# Side-chain swaps in a nanobody against ribosomal protein bS20

Target, bacterial small ribosomal subunit protein bS20: MANHKSALKRAKQNTIKQMRNRSYKTRLRNMVKKVNQAVEAQSVDEAKTILVETQSIIDKCASKGVIHKNTASRKISRLAKKVEALAG

Starting nanobody, numbered sequentially along the chain: QVQLVESGGSLVQPGGSLRLSCAASGRTSVLDAMGWFRQAPGKEREFVAAITLSTGDTNYADSAKGRFTLSRDNTKNTVYLQMNSLKPDDTAVYYCAAAYDDDEPDDADEYDYWGQGTQVTVSS

A model of the two together, with the target as the first chain:
């Protein structure tokens, strides 16, 4: 009885964590998309502004374990390169 | 604004081969990933293969490993899917997809642009 109830509680908590991580990933994906859309539109000031906010969100996702630190560093570096190339 | 155009889908017999092509046009400099997904009737879209455009690194679904090879043409923003040893289970519409970055290449939600699809039919 006790072991069975404990297993059900742990399964429920794992499901809640999966939903939370998906929400963070969706927010991250949307912000990365906004930076790339600004670059595609050649809007230098907008791209720089969105990049700063996006870097903060990427760092937060890494600190919460939603993505690996190496993935976060790679995303930041690649976005920064795109914005820097736009600015010339 | 990126457009993807697939070609090469056909009817083939089991054990046969096909080569699919996907040409990207427009402002393709924002892209760093291209890949292939497929959807059989009544089933969910599934990942087949993807390539990171900046590095050439590839990822394959287990169902594609050893049979399919993804490659690219550096000069025309074109990727190719060489499909060998085809089976009836490979029958599907094959979609080309492209993304701004190469994170989670097997997740369809990561892809920002999609082609119209090309039909592959493997029939005994």
């Amino acid at each position: 009885m006790a072991n069975h109830k404990s297993a059900l509680k742990r399964a429920k908590q794992n499901t809640i964590k999966q939903m939370r991580n998906r929400s963070y990933k969706t927010r991250l994906r949307n912000m990365v998309k906004k930076v790339n859309q600004a670059v595609e539109a050649q809007s230098v000031d907008e791209a720089k502004t969105i990049l700063v906010e996006t870097q903060s969100i990427i760092d937060k996702c890494a600190s919460k374990g939603v993505i690996h630190k190496n993935t976060a560093s790679r995303k930041i570096s690649r976005l920064a390169k795109k914005v820097e190339a736009l600015a010339g | 604004q990126v457009q993807l155009v697939e070609s090469g889908g056909s009817l083939v017999q089991p054990g046969g081969s096909l080569r699919l092509s996907c040409a990207a046009s427009g402002r393709t400099s924002v892209l760093d990933a291209m890949g292939w997904f497929r959807q059989a009737p009544g089933k969910e879209r599934e990942f087949v293969a993807a390539i990171t455009l900046s590095t050439g690194d590839t990822n394959y679904a287990d169902s594609a490993k050893g049979r399919f090879t993804l490659s690219r043409d550096n000069t025309k923003n074109t990727v190719y899917l060489q499909m060998n040893s085809l089976k009836p289970d490979d029958t599907a519409v094959y979609y080309c997809a492209a993304a701004y970055d190469d994170d989670e290449p097997d997740d369809a939600d990561e892809y920002d642009y999609w082609g119209q699809g090309t039909q592959v039919t493997v029939s005994s």

All structures and effects described here are model predictions, with no experimental testing behind them.

## The CDR loops and the target's helices

The first variant combined Y100L and E104I in CDR3, and the predicted effect was negative relative to the template (the best design so far, here the starting nanobody). The binder's Tyr100 had packed against target Lys33 and Asn36 and hydrogen-bonded to Glu40, while its Glu104 formed a salt bridge with target Lys25. Aliphatic side chains can supply neither polar interaction. The variant could not be placed reliably on the target, and the two swaps' contributions could not be separated.

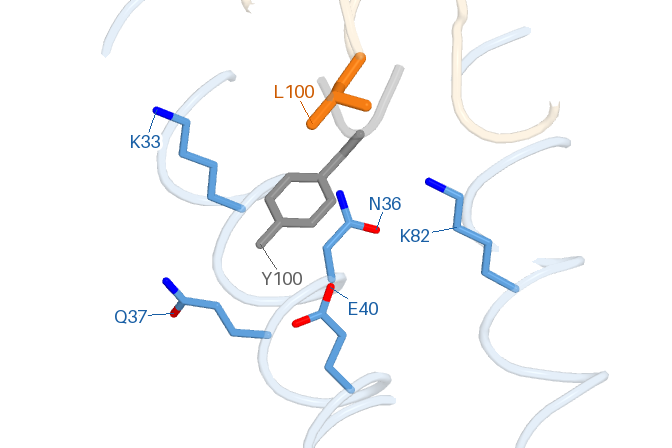
Y100L near target Lys33, Asn36 and Glu40, with the old side chain in gray, the new one in orange and target residues in blue. Throughout, dashed lines are the polar contacts of just the one model drawn; the text counts only contacts that most of the models share.

V30W in CDR1, together with S54H in CDR2, had a negative predicted effect. The binder's Val30 had rested against target Glu40, with its backbone hydrogen-bonded to Lys82, whereas Ser54 only grazed target Arg78. No convincing binding mode emerged. A bulky tryptophan may have crowded the backbone contact, though histidine could also have been responsible.

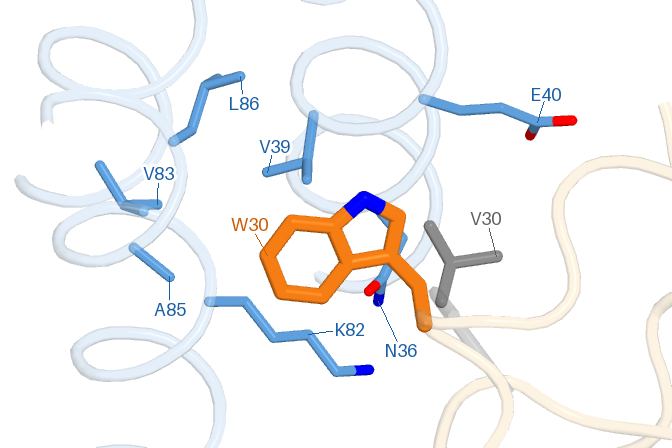
V30W near target Val39, Glu40 and Lys82, with the variant overlaid on the earlier design's pose.

For Y100Q with E104L, the predicted effect was negative. Glutamine can form hydrogen bonds but lacks the flat ring that the binder's Tyr100 laid against target Lys33 and Asn36, and leucine has no charge to offer target Lys25. Either loss might explain why the complex became uncertain.

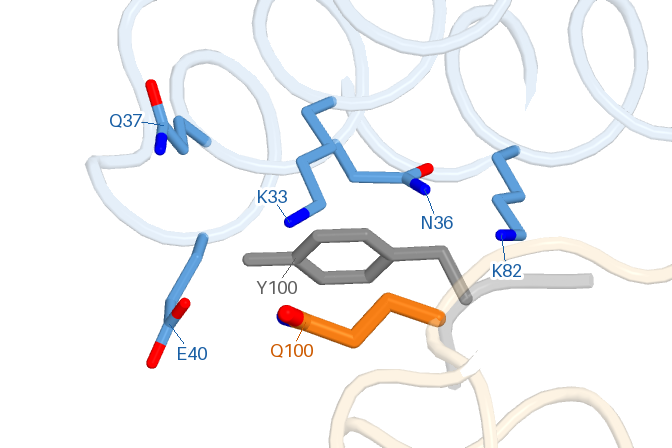
Y100Q beside target Lys33, Asn36, Gln37 and Glu40.

## CDR3 and target Lys25

E104D alone left the prediction essentially unchanged. The binder's new Asp104 kept the salt bridge that glutamate had made with target Lys25, despite being a methylene shorter. The flexible lysine could apparently accommodate either acid. The template kept Glu104.

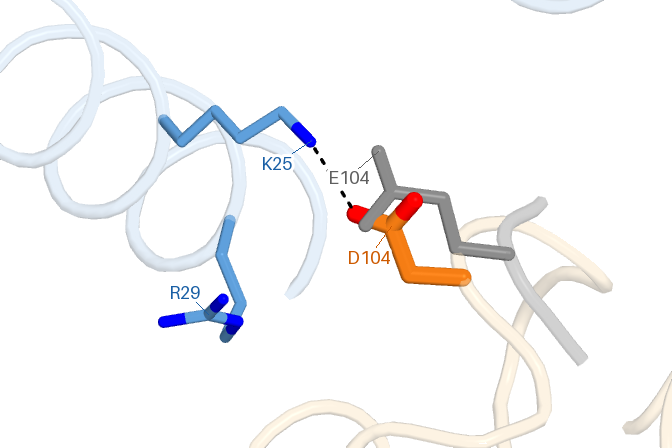
E104D with target Lys25 and Arg29.

The predicted effect of E104Q was negative. Glutamine nearly matches glutamate in shape, but its neutral amide cannot form a salt bridge with target Lys25, and the variant had no dependable pose. Set beside the aspartate result, this suggested that charge mattered more than length at binder position 104.

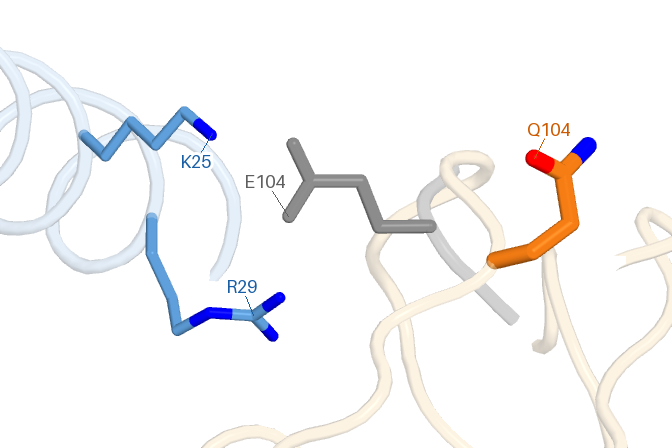
E104Q with target Lys25 and Arg29.

## The patches around target Lys33, Lys75 and Arg78

Pairing Y100K with D102Y gave a negative predicted effect. Lysine replaced the binder's ring with a positive charge, which might attract target Glu40 but could be repelled by Lys33. Tyrosine removed the carboxylate through which binder Asp102 had paired with target Arg74 and Arg78. With the binding mode unresolved, neither swap could be singled out.

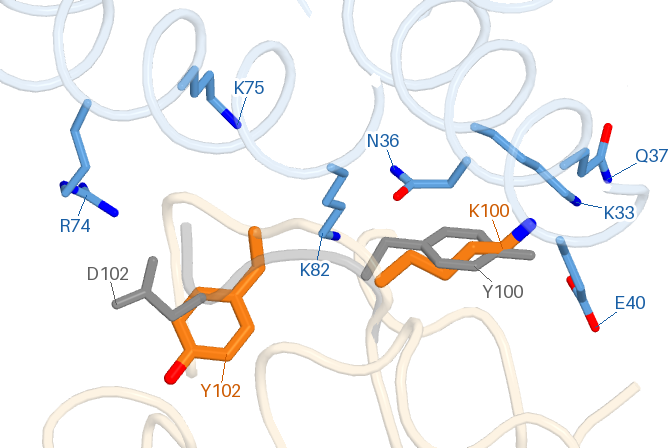
Y100K and D102Y overlaid on the earlier design's pose, near target Lys33, Glu40, Arg74 and Lys75.

D32R in CDR1 and D109V in CDR3 were made together, and the predicted effect was negative. The binder's Asp32 had formed a salt bridge with target Arg78, so the swap risked setting like charges against each other. Binder Asp109 had hydrogen-bonded to target Arg29 through its backbone, which valine could in principle also do. No trustworthy pose was found, perhaps because the loops had become less acidic against a basic surface.

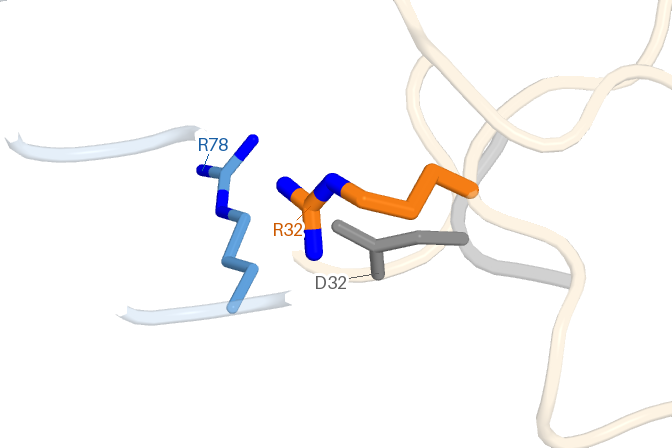
D32R and target Arg78.

On its own, Y100I was negative in its predicted effect. Isoleucine is hydrophobic, but it has neither the broad face that tyrosine presented to target Lys33 and Asn36 nor a hydroxyl for Glu40. The nanobody's placement became doubtful, suggesting that hydrophobicity alone was insufficient at this position.

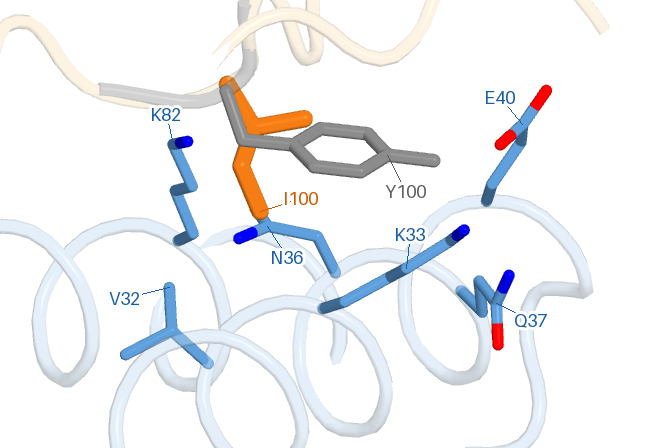
Y100I overlaid on the earlier design's pose, among target Val32, Lys33, Asn36 and Glu40.

With D101F, the predicted effect was negative. The binder's Asp101, in CDR3, had formed a salt bridge with target Lys75. Phenylalanine exchanged that small charged group for a large nonpolar ring, and the model no longer settled on a pose. Any packing available from nearby target Val32 and Leu79 seemingly failed to compensate.

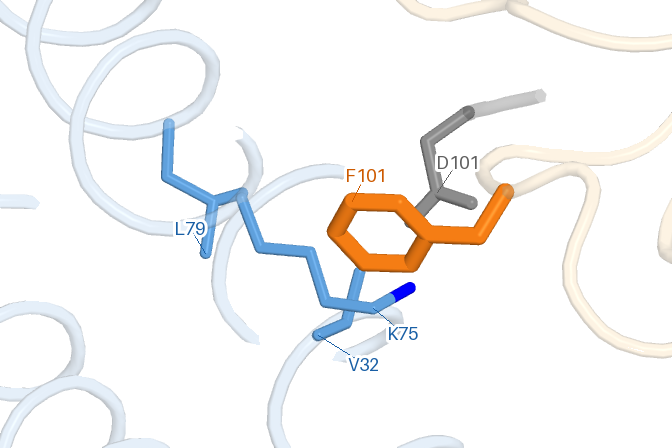
D101F near target Val32, Lys75 and Leu79.

D101Y also produced a negative predicted effect. Tyrosine adds a hydroxyl to the ring, but it is still uncharged and could not reproduce aspartate's pairing with target Lys75. The complex was again poorly defined. Both aromatic swaps were consistent with a need for negative charge, small size or both.

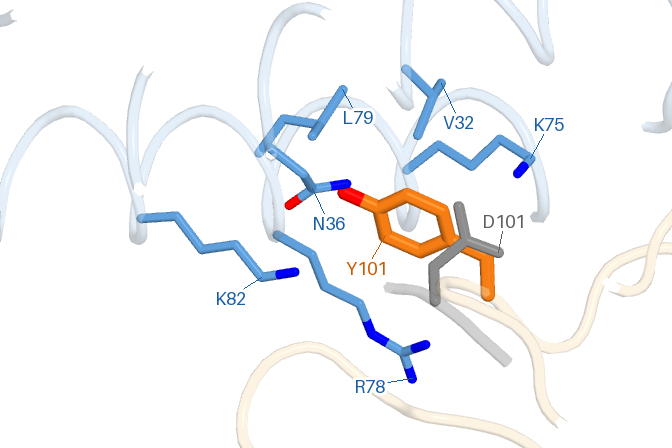
D101Y near target Lys75, Arg78, Leu79 and Lys82.

## The middle of CDR3

Combining E104D with P105I was about neutral in the prediction, and neither swap was kept. This time the binder's Asp104 only brushed target Lys25, and its Asp103 stopped packing against target Lys75. Neither proline nor isoleucine at binder position 105 made a lasting contact. An acid at 104 may therefore help through general attraction to the basic surface, even without a firm salt bridge.

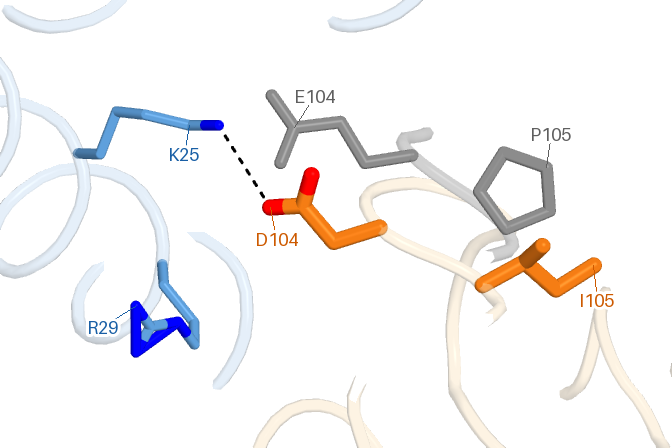
E104D and P105I, with target Lys25 and Arg29.

## CDR2 and CDR1

S54I had a large positive predicted effect, and this variant became the template. Like the serine before it, the binder's Ile54 made only glancing contact with target Arg78, so its own contacts did not explain the gain. The differences appeared in CDR1, where Arg27 gained a hydrogen bond to target Gln42, Val30 packed against target Val39, and Asp32 formed a salt bridge with target Lys82. The branched side chain may have influenced how the neighboring loop sat.

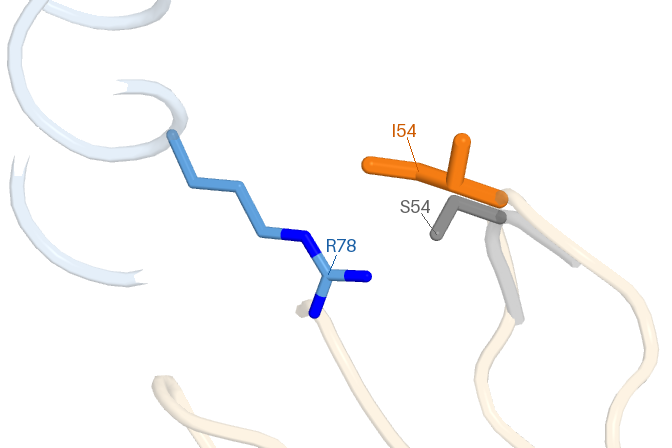
S54I and target Arg78.

S29Y and V30T came next, and their joint predicted effect was positive, so both joined Ile54 in the template. The binder's Ser29 had hardly reached target Lys82, whereas Tyr29 packed against target Val39, giving that nonpolar side chain an aromatic partner. Binder Thr30 kept valine's packing on target Val39 and Glu40 and its backbone hydrogen bond to Lys82, while adding packing on Asn36 and a hydrogen bond to Glu40. Threonine has roughly valine's shape with a hydroxyl in place of a methyl, which suits this partly polar site. The binder's Tyr100 also began to pack against target Glu40. The credit could not be divided between the swaps.

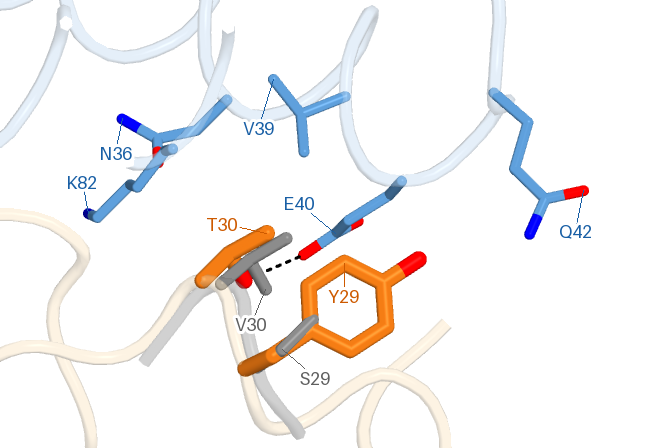
V30T and S29Y near target Asn36, Val39, Glu40, Gln42 and Lys82.

## CDR3 and CDR1 along the Asn36 and Lys75 helices

The predicted effect of Y100R was strongly negative. In this template, the binder's Tyr100 packed against target Lys33, Asn36, Gln37 and Glu40, hydrogen-bonded to Glu40, and reached Lys82 through a backbone hydrogen bond. With arginine there was no credible pose. A positive charge near the target's lysines may have been unfavorable, but since neutral isoleucine had also done worse, loss of the phenolic ring was the simpler inference.

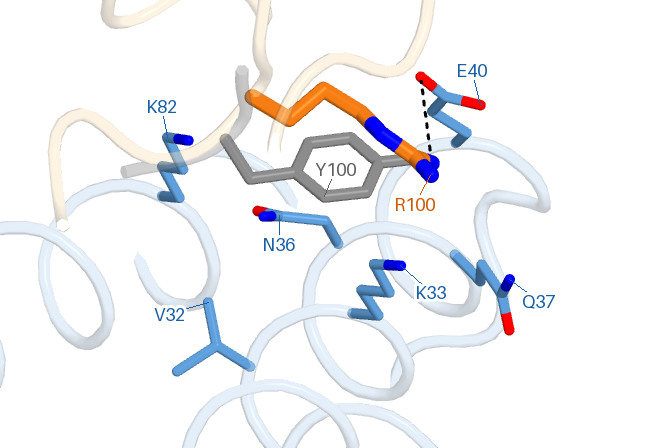
Y100R among target Lys33, Asn36, Gln37, Glu40 and Lys82.

D102Q with P105T made little predicted difference, and the template stayed as it was. The binder's Gln102 lost aspartate's salt bridge to target Arg78 and found no steady partner, while position 105 remained without one. Binder Asp32, however, now packed against Arg78 and formed a salt bridge with it, and Thr30 lost its packing on target Asn36. One acid may have covered for another, which would explain why this loss of charge was tolerated.

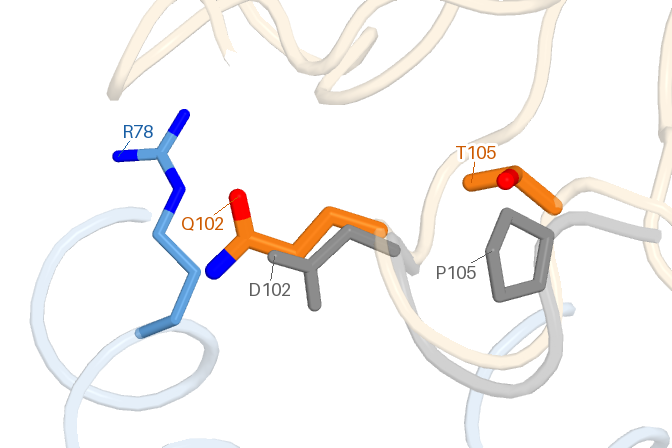
D102Q and P105T, with target Arg78.

For T30I, the predicted effect was large and negative. The binder's Ile30 retained packing on target Glu40 and the backbone hydrogen bond to Lys82, but lost threonine's hydrogen bond to Glu40 and its packing on Asn36 and Val39. Binder Tyr100 also stopped packing against Glu40. Although larger, isoleucine touched less of the target, suggesting that the site favored a compact side chain with a hydroxyl. Valine had served here earlier, so the extra bulk may have mattered as well as the lost polarity.

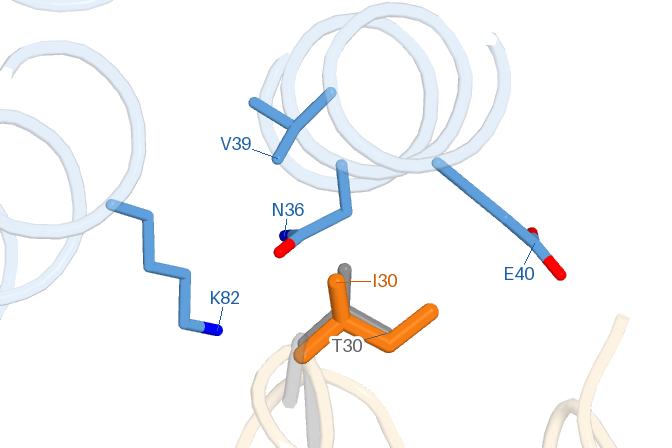
T30I beside target Asn36, Val39, Glu40 and Lys82.

R27M and D101L together had a strongly negative predicted effect. The binder's Arg27, in CDR1, had hydrogen-bonded to the backbone of target Glu40 and packed against Glu40 and Gln42. Its Asp101 had both packed against target Lys75 and paired with its charge. Methionine and leucine could offer packing but neither polar link, and the variant lacked a reliable pose. The result agreed with the earlier swaps at 101, though the role of Arg27 was not isolated.

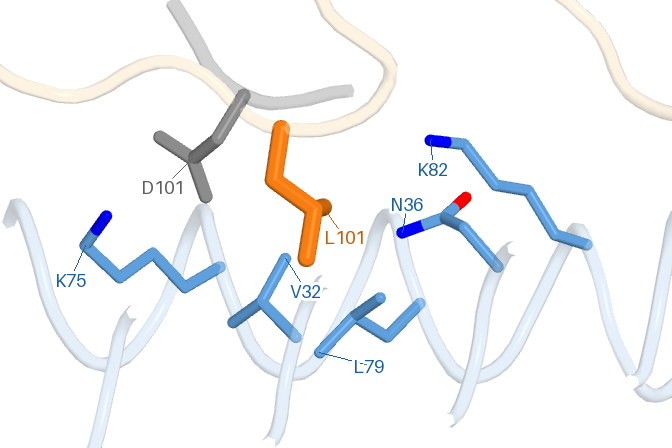
D101L overlaid on the earlier design's pose, near target Val32, Asn36, Lys75, Leu79 and Lys82.

## What bS20 asks of a binder

The best design carried S29Y, V30T and S54I. It was predicted to be far better than the starting nanobody, although confidence in its modelled interface was only moderate.

Final sequence: QVQLVESGGSLVQPGGSLRLSCAASGRTYTLDAMGWFRQAPGKEREFVAAITLITGDTNYADSAKGRFTLSRDNTKNTVYLQMNSLKPDDTAVYYCAAAYDDDEPDDADEYDYWGQGTQVTVSS

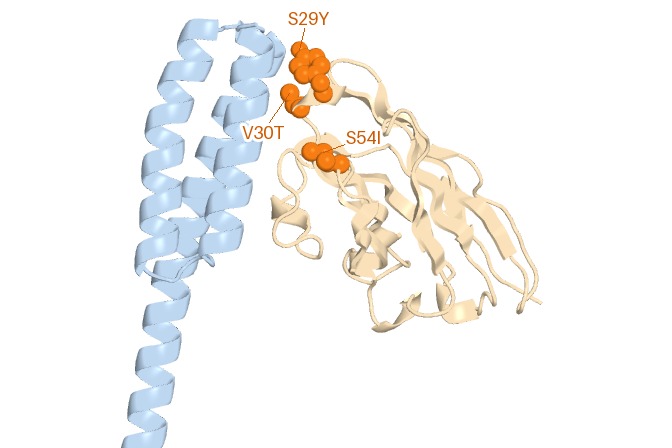
The whole final complex, with the target in pale blue, the binder in pale orange and side chains that differ from the start as orange spheres.

The predictions favored a binder that meets two kinds of surface. On the helical patch from target Lys33 to Glu40, they favored close packing combined with hydrogen bonds: tyrosine at binder position 100, a compact threonine at 30 and, introduced with it, tyrosine at 29 against target Val39. Target Glu40 was the hub, hydrogen-bonded by binder Arg27, Thr30, Tyr100 and Tyr113. Isoleucine was favored over serine at binder position 54, apparently for indirect reasons.

Across the basic surface, the predictions favored acids. In the final model, binder Asp101 and Asp103 paired with target Lys75, Glu104 with Lys25, Asp107 and Glu110 with Arg29, Asp102 with Arg78, and Asp32 with Lys82. Single swaps supported aspartate at binder position 101 and either acid at 104. There was more latitude at 105, and at 102 when another acid could reach target Arg78.

The predictions argued against replacing the binder's Tyr100 with aliphatic or basic residues, putting a larger hydrophobic side chain at 30, neutralizing 104, or trading Asp101 for an aromatic or nonpolar group.